The target is a Rieske domain-containing protein from Pseudomonadota: MNTERLLCALDDLPDGGSRGMLREGLDDRLCVVRQGDDVFVWLNDCPHEHRPMEYRQDRFLSGDGRHIVCYAHSAHFDIRTGRCFAGPCIGQRLTKVPALVANGKVWIPVELPSIFD

The starting binder is a nanobody (VHH) of 120 residues: QLQLQESGPGLVKPSETLSLTCTVSGGSVTEAEVHWGWIRQPPGKGLEWIGHITYGVGAFYNPSLENRVTISVDTSKNQFSLKLSSVTAADTAVYYCARKMIYNIDSEHRGQGTLVTVSS

A model of the two together, with the target as the first chain:
Amino acid sequence: MNTERLLCALDDLPDGGSRGMLREGLDDRLCVVRQGDDVFVWLNDCPHEHRPMEYRQDRFLSGDGRHIVCYAHSAHFDIRTGRCFAGPCIGQRLTKVPALVANGKVWIPVELPSIFD
Amino acid sequence: QLQLQESGPGLVKPSETLSLTCTVSGGSVTEAEVHWGWIRQPPGKGLEWIGHITYGVGAFYNPSLENRVTISVDTSKNQFSLKLSSVTAADTAVYYCARKMIYNIDSEHRGQGTLVTVSS
């Protein structure tokens, strides 16, 4: 039984940028951020109102690329920890999806929690 | 230079609709990726976010006020507005309009504020 799945190639992710992945209906399930050889994967579910974070496809980062932003209420999250430090949900966190970067590929667990109840 | 100016009646009768307009100069209400918002401060209390609107996206409101609030944009006058229905004395406050860039944490620009009193 496989416990991990291939998400994408590392080169599919813009360095210093973000991308939505695993589309379900109208929204992507995942917010994926790349910083060099590091990849951070989060459920695309803002803890404030349980909404998708992006208004435009693949746009999850602040203008300077340093924070994840939910567009609805400008909640800002630390890319590495998922902790909200500005906006209406300070102290809450994005839900992490563990990611392994190996041999130019990004792997995630096969089983993910639901982001839309 | 960006300026925001609130305008509207300073006195509103209970059960009626509070209506304010924010006139924007030195910028455009159609600017992408901007929240145009309303905030209020009742006497002796802290600031309360009412809601905001982003051109081309729509409006978002404080859940505690959601059933009574409408925020809209008039692009021809470069204005955005607040309507708060069914007012009571609890809605007496200084009302501010504000501009905040969605993707820049330290970008809020707030108007001078206008006192609205709800009284018979």

The site spans strands and loops of the target. Its strands supply Val69, Ser74, His76, Phe85 and Ala86, while its loops present the rings of Tyr55, Tyr71 and His73 and the positive charges of Arg56 and Arg59. Residues are numbered sequentially along each chain, not by an antibody scheme.

All structures and effects described here are a structural model's predictions, plausible but untested by experiment. Each trial makes one mutation in the baseline, the best binder so far.

Trial 1. If Asn104Tyr is made in CDR3, would you expect a stronger or weaker binder?

Result: Stronger, by prediction. Asn104 has no steady contact with the target, whereas the tyrosine lies against target Gly63, and binder Ile105 gains a contact with target His67. Glycine leaves its backbone exposed, which probably suits a flat ring. Asn104Tyr joins the baseline.

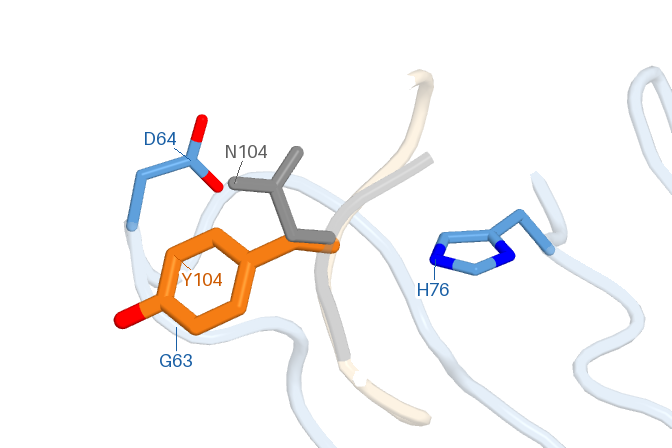
Asn104Tyr with target Gly63, Asp64 and His76, showing the old side chain in gray, the new one in orange and target residues in blue. Each close-up shows one of several predicted models, with close polar atoms joined by dashes; the text goes by what most predictions agree on, which may be fewer bonds.

Trial 2. Does His35Ala, in CDR1, leave the target bound more firmly than the baseline does?

Result: No, less firmly in the model. His35 hydrogen-bonds to the backbone of target Tyr71. Alanine's methyl group cannot make that bond and finds no lasting contact in its place, which likely explains the loss. His35 stays.

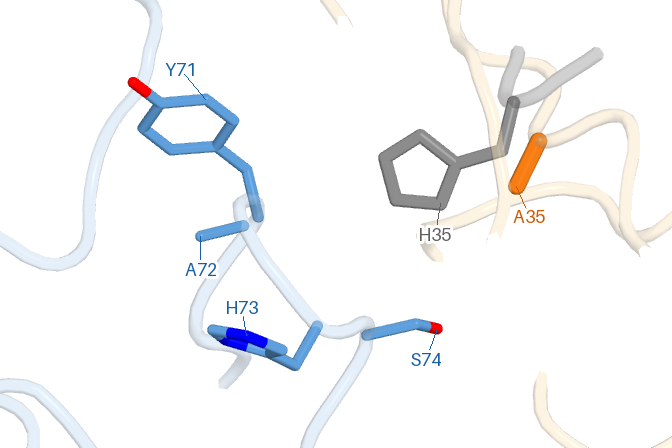
His35Ala with target Tyr71, Ala72, His73 and Ser74.

Trial 3. Can the Glu33Leu variant, altered in CDR1, out-bind the baseline?

Result: No, it is predicted to fall far short. Glu33 forms salt bridges with target Arg56 and Arg59, and with leucine the binder cannot be placed reliably. Removing a negative charge beside two arginines is the probable cause, and Glu33 is kept.

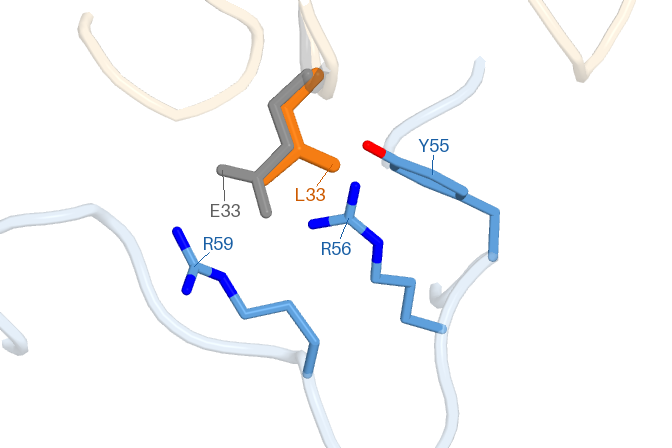
Glu33Leu, laid onto the earlier design's pose, with target Tyr55, Arg56 and Arg59.

Trial 4. Weaker or stronger: the binder with Tyr103Leu in CDR3?

Result: Much weaker, as modelled. Tyr103 rests against target Arg59, Ser62 and Val69, and its backbone hydrogen-bonds to that of target Gly63. The variant has no dependable binding geometry, suggesting that a shorter, branched hydrophobe cannot stand in for the broad ring. Tyr103 remains.

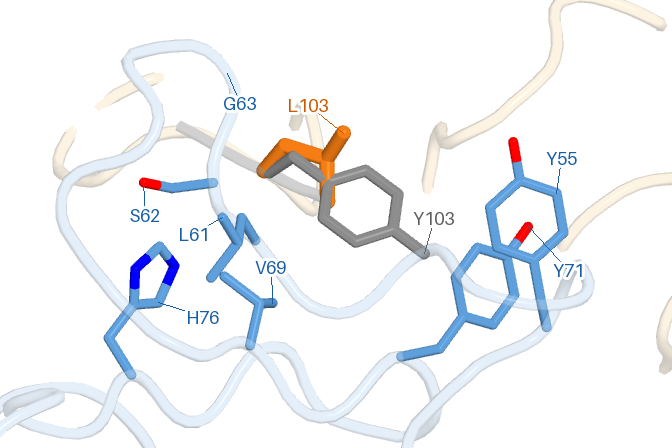
Tyr103Leu with target residues including Tyr55, Ser62, Gly63 and Val69.

Trial 5. Pick the right word for the His35Tyr variant's predicted binding: stronger or weaker?

Result: Weaker, by a wide margin. The histidine that bonds to the backbone of target Tyr71 is gone, and no convincing complex emerges. Tyrosine can also hydrogen-bond, but may be too long for this space. The baseline is unchanged.

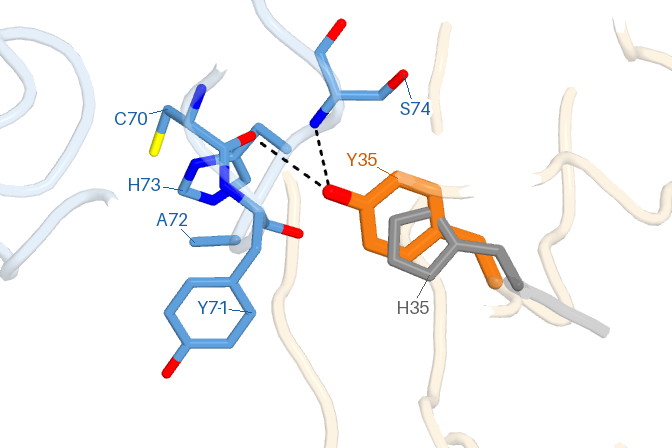
His35Tyr with target Cys70 through Ser74.

Trial 6. With Ala32Asp in CDR1, would you call the binder stronger or weaker?

Result: Stronger, the model predicts. Ala32 makes no consistent contact, while aspartate hydrogen-bonds to target Tyr55 and forms a salt bridge with target Arg56. A second acid appears to suit this positive patch. Elsewhere, binder His35 gains contact with target His73, and binder Ile105 loses target His67. Ala32Asp is carried forward.

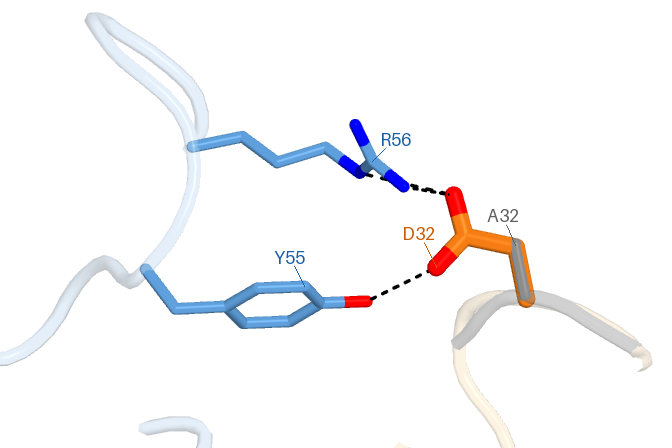
Ala32Asp with target Tyr55 and Arg56.

Trial 7. In your view, does Ile105Leu in CDR3 hold the target more firmly than the baseline?

Result: No, about as firmly, by prediction. Ile105 touches target His76, Phe85 and Ala86, and leucine keeps the first two. These hydrophobic side chains are the same size, and the lost contact seems to matter little. The baseline keeps Ile105.

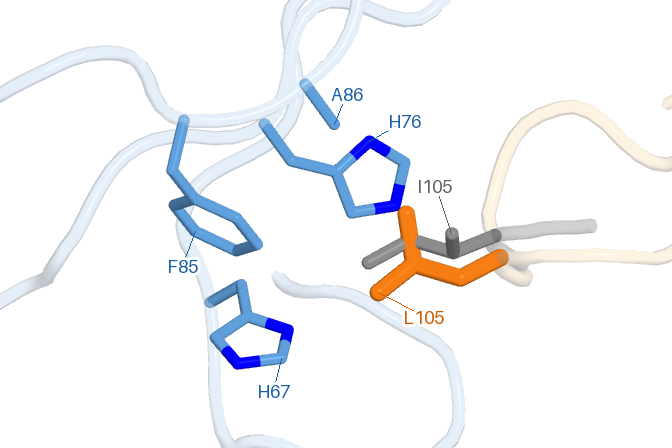
Ile105Leu with target His67, His76, Phe85 and Ala86.

Trial 8. Can a binder carrying Thr54Leu in CDR2 out-bind the baseline?

Result: Yes, in the model it can. Thr54 has no stable partner on the target, but leucine nestles against target Tyr55 and Tyr71. Binder Asp32 also settles against target Tyr55. The longer, nonpolar side chain probably helps by covering aromatic surface that threonine cannot reach. Thr54Leu enters the baseline.

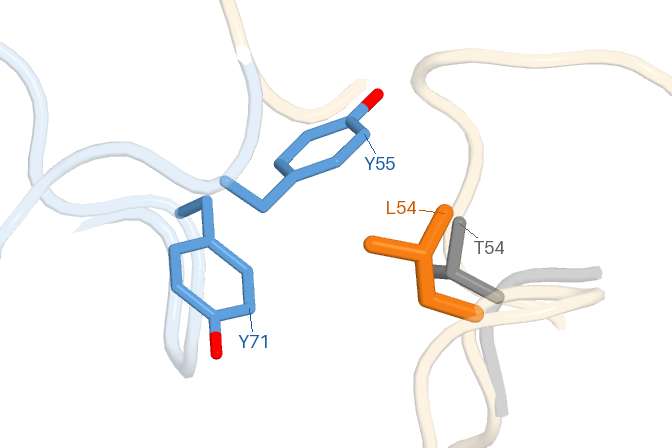
Thr54Leu with target Tyr55 and Tyr71.

Trial 9. Weaker or stronger: the binder with His35Lys?

Result: Far weaker, as computed. In this baseline, His35 both bonds to the backbone of target Tyr71 and leans on target His73. Lysine yields no trustworthy placement of the binder. It can donate hydrogen bonds, but a flexible, charged chain is presumably a poor substitute for a compact ring. His35 is retained.

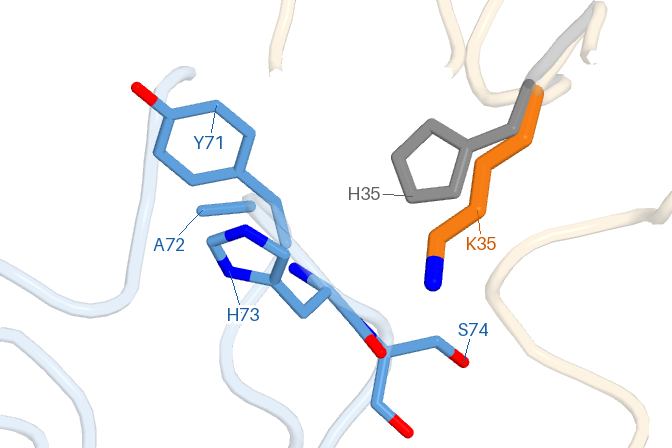
His35Lys, laid onto the earlier design's pose, with target Tyr71 through Ser74.

Trial 10. Which word fits the expected binding with Ile102Pro in CDR3: stronger or weaker?

Result: Weaker, and greatly so. Ile102 presses against target Tyr71 and makes a backbone hydrogen bond to target Ser74. Proline keeps a bond to that serine, packs against it and adds a backbone bond to target His76, but loses target Tyr71. In CDR1, Glu33 gains contacts with target Tyr55 and Arg56, while Asp32 loses its packing against that tyrosine. Lost cover on target Tyr71, perhaps with strain from proline's rigid ring, seems to outweigh the additions. Ile102 stays.

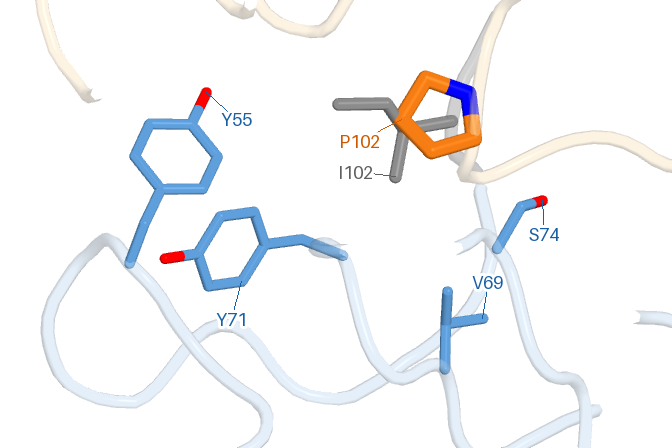
Ile102Pro with target Tyr55, Val69, Tyr71 and Ser74.

Trial 11. If Tyr103Arg is made, would you expect a stronger or weaker binder?

Result: A much weaker one, by prediction. Tyr103 now contacts target Tyr55, Arg59, Ser62 and Val69, and arginine retains only the serine. It keeps the backbone bond to target Gly63 and adds a bond to the backbone of target Leu61, but brings a positive charge close to target Arg59. Repulsion and lost packing likely dominate, despite contacts gained by binder Glu33 and Ile105. The mutation is dropped.

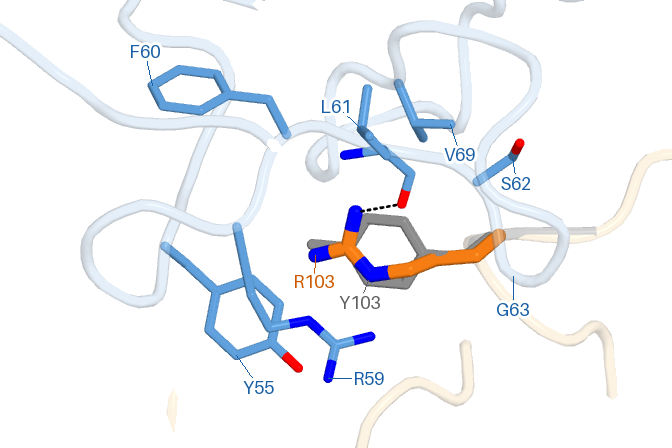
Tyr103Arg with target residues including Tyr55, Arg59, Leu61, Ser62 and Val69.

Trial 12. Does Asp32Leu leave the target more firmly bound than the baseline does?

Result: No, less firmly, as modelled. Asp32 has a hydrogen bond and packing with target Tyr55, plus a salt bridge with target Arg56. Leucine only grazes them, although binder Glu33 picks up contact with the tyrosine. The carboxylate appears to be what counts, and Asp32 remains.

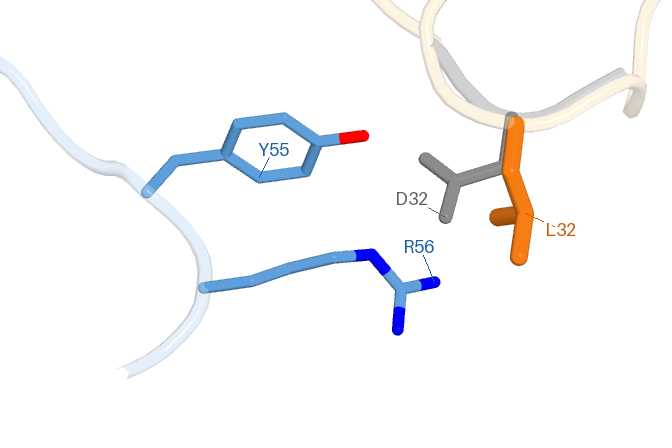
Asp32Leu with target Tyr55 and Arg56.

Trial 13. Now that the binder carries Leu54, can the Ile105Leu variant out-bind the baseline?

Result: No, the prediction is roughly a tie. Here Ile105 meets target His76 and Phe85, while leucine meets only the histidine. Again a contact goes at no clear cost, suggesting some latitude in shape. Ile105 is kept.

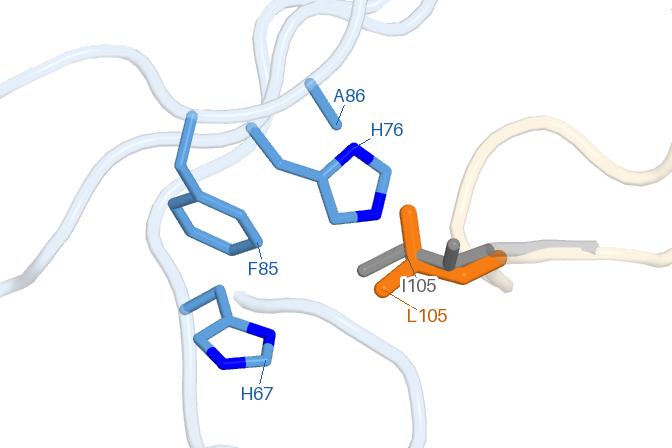
Ile105Leu with target His67, His76, Phe85 and Ala86.

Trial 14. Weaker or stronger: the binder with Tyr103Gly?

Result: Far weaker in the model, with no reliable bound arrangement. Glycine removes the whole side chain that lies against target Tyr55, Arg59, Ser62 and Val69, and may also loosen CDR3. Its backbone could in principle still bond to target Gly63, but that seems insufficient. The baseline stands.

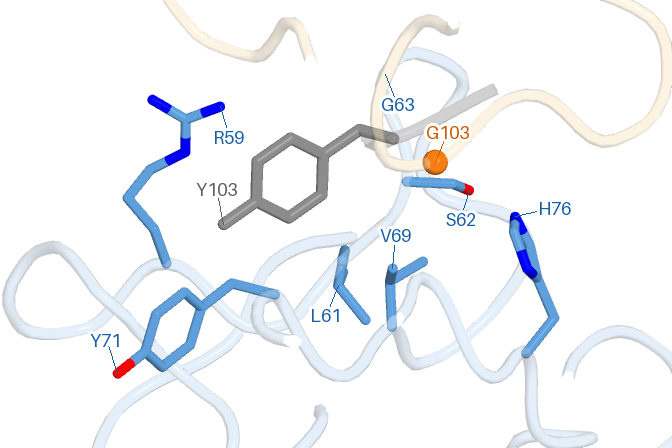
Tyr103Gly with target residues including Arg59, Ser62, Gly63 and Val69.

Trial 15. Choose a word for the His35Gly variant's predicted binding: stronger or weaker?

Result: Weaker, by a lot. Glycine loses both the bond to target Tyr71 and the contact with target His73, and binder His52 loses that histidine too. Among other shifts, binder Pro63 meets target His48, and binder Glu66 nears the like charge of target Glu49. Such scattered changes suggest that the binder sits differently without the ring. His35 stays.

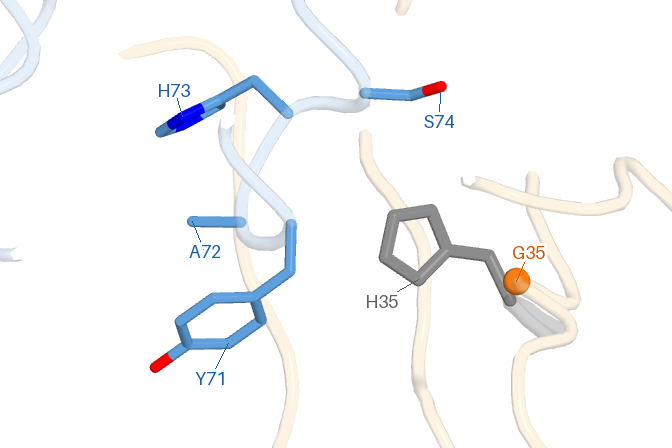
His35Gly with target Tyr71, Ala72, His73 and Ser74.

Trial 16. With Val57Ile in CDR2, would you call the binder stronger or weaker?

Result: Neither; predicted binding is comparable to before. Both side chains lie against target Tyr55 and Tyr71, so the extra carbon finds no new partner and apparently adds little. The baseline keeps Val57.

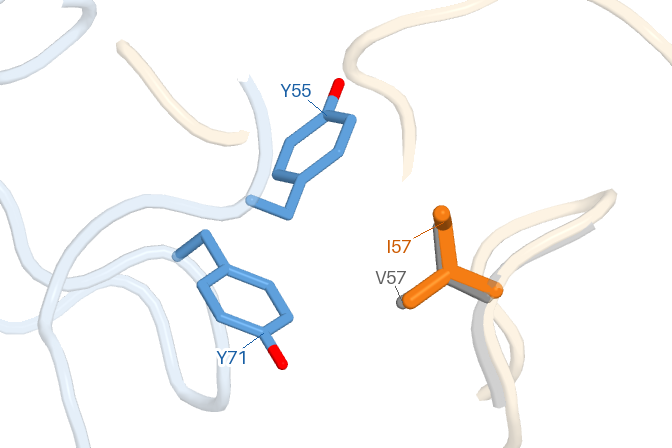
Val57Ile with target Tyr55 and Tyr71.

Trial 17. Do you think Asp32Arg leaves the target bound more firmly than the baseline does?

Result: No, far less firmly, by prediction. Aspartate's hydrogen bond to target Tyr55 and salt bridge with target Arg56 give way to one arginine lying against another. Charge repulsion would explain why this costs more than neutral leucine does. Asp32 is retained.

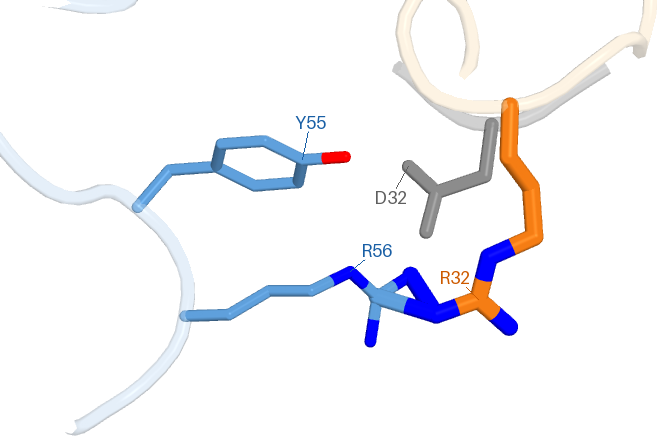
Asp32Arg with target Tyr55 and Arg56.

The best design overall carries Ala32Asp, Thr54Leu and Asn104Tyr. Its interface is modelled with confidence, and it is predicted to bind far better than the starting nanobody.

Its sequence is: QLQLQESGPGLVKPSETLSLTCTVSGGSVTEDEVHWGWIRQPPGKGLEWIGHILYGVGAFYNPSLENRVTISVDTSKNQFSLKLSSVTAADTAVYYCARKMIYYIDSEHRGQGTLVTVSS

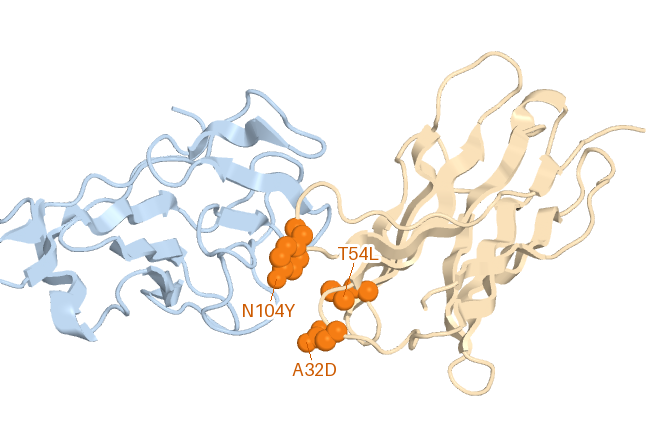
The whole final complex, with the target in pale blue, the binder in pale orange and the side chains that differ from the start as orange spheres.

Against this target, the predictions favor acids facing the arginines and hydrophobic cover over the tyrosines. Binder Asp32 and Glu33 pair with target Arg56 and Arg59, respectively. Binder Leu54 and Val57 cover target Tyr55 and Tyr71, with binder Ile102 also on the latter. Position 35 favors histidine, which bonds to the backbone of target Tyr71 and meets target His73. Binder Trp49, His52 and Phe60 also surround that target histidine, though no trial tests them.

In CDR3, the predictions favor tyrosine at 103 for its broad packing and at 104 against target Gly63. Position 105 accepts isoleucine or leucine, much as position 57 in CDR2 accepts valine or isoleucine. They argue against removing either acid, placing arginine at 32 or 103 beside the target's own arginines, shrinking the side chain at 103, putting proline at 102, or exchanging the binder's His35 for a smaller or longer residue.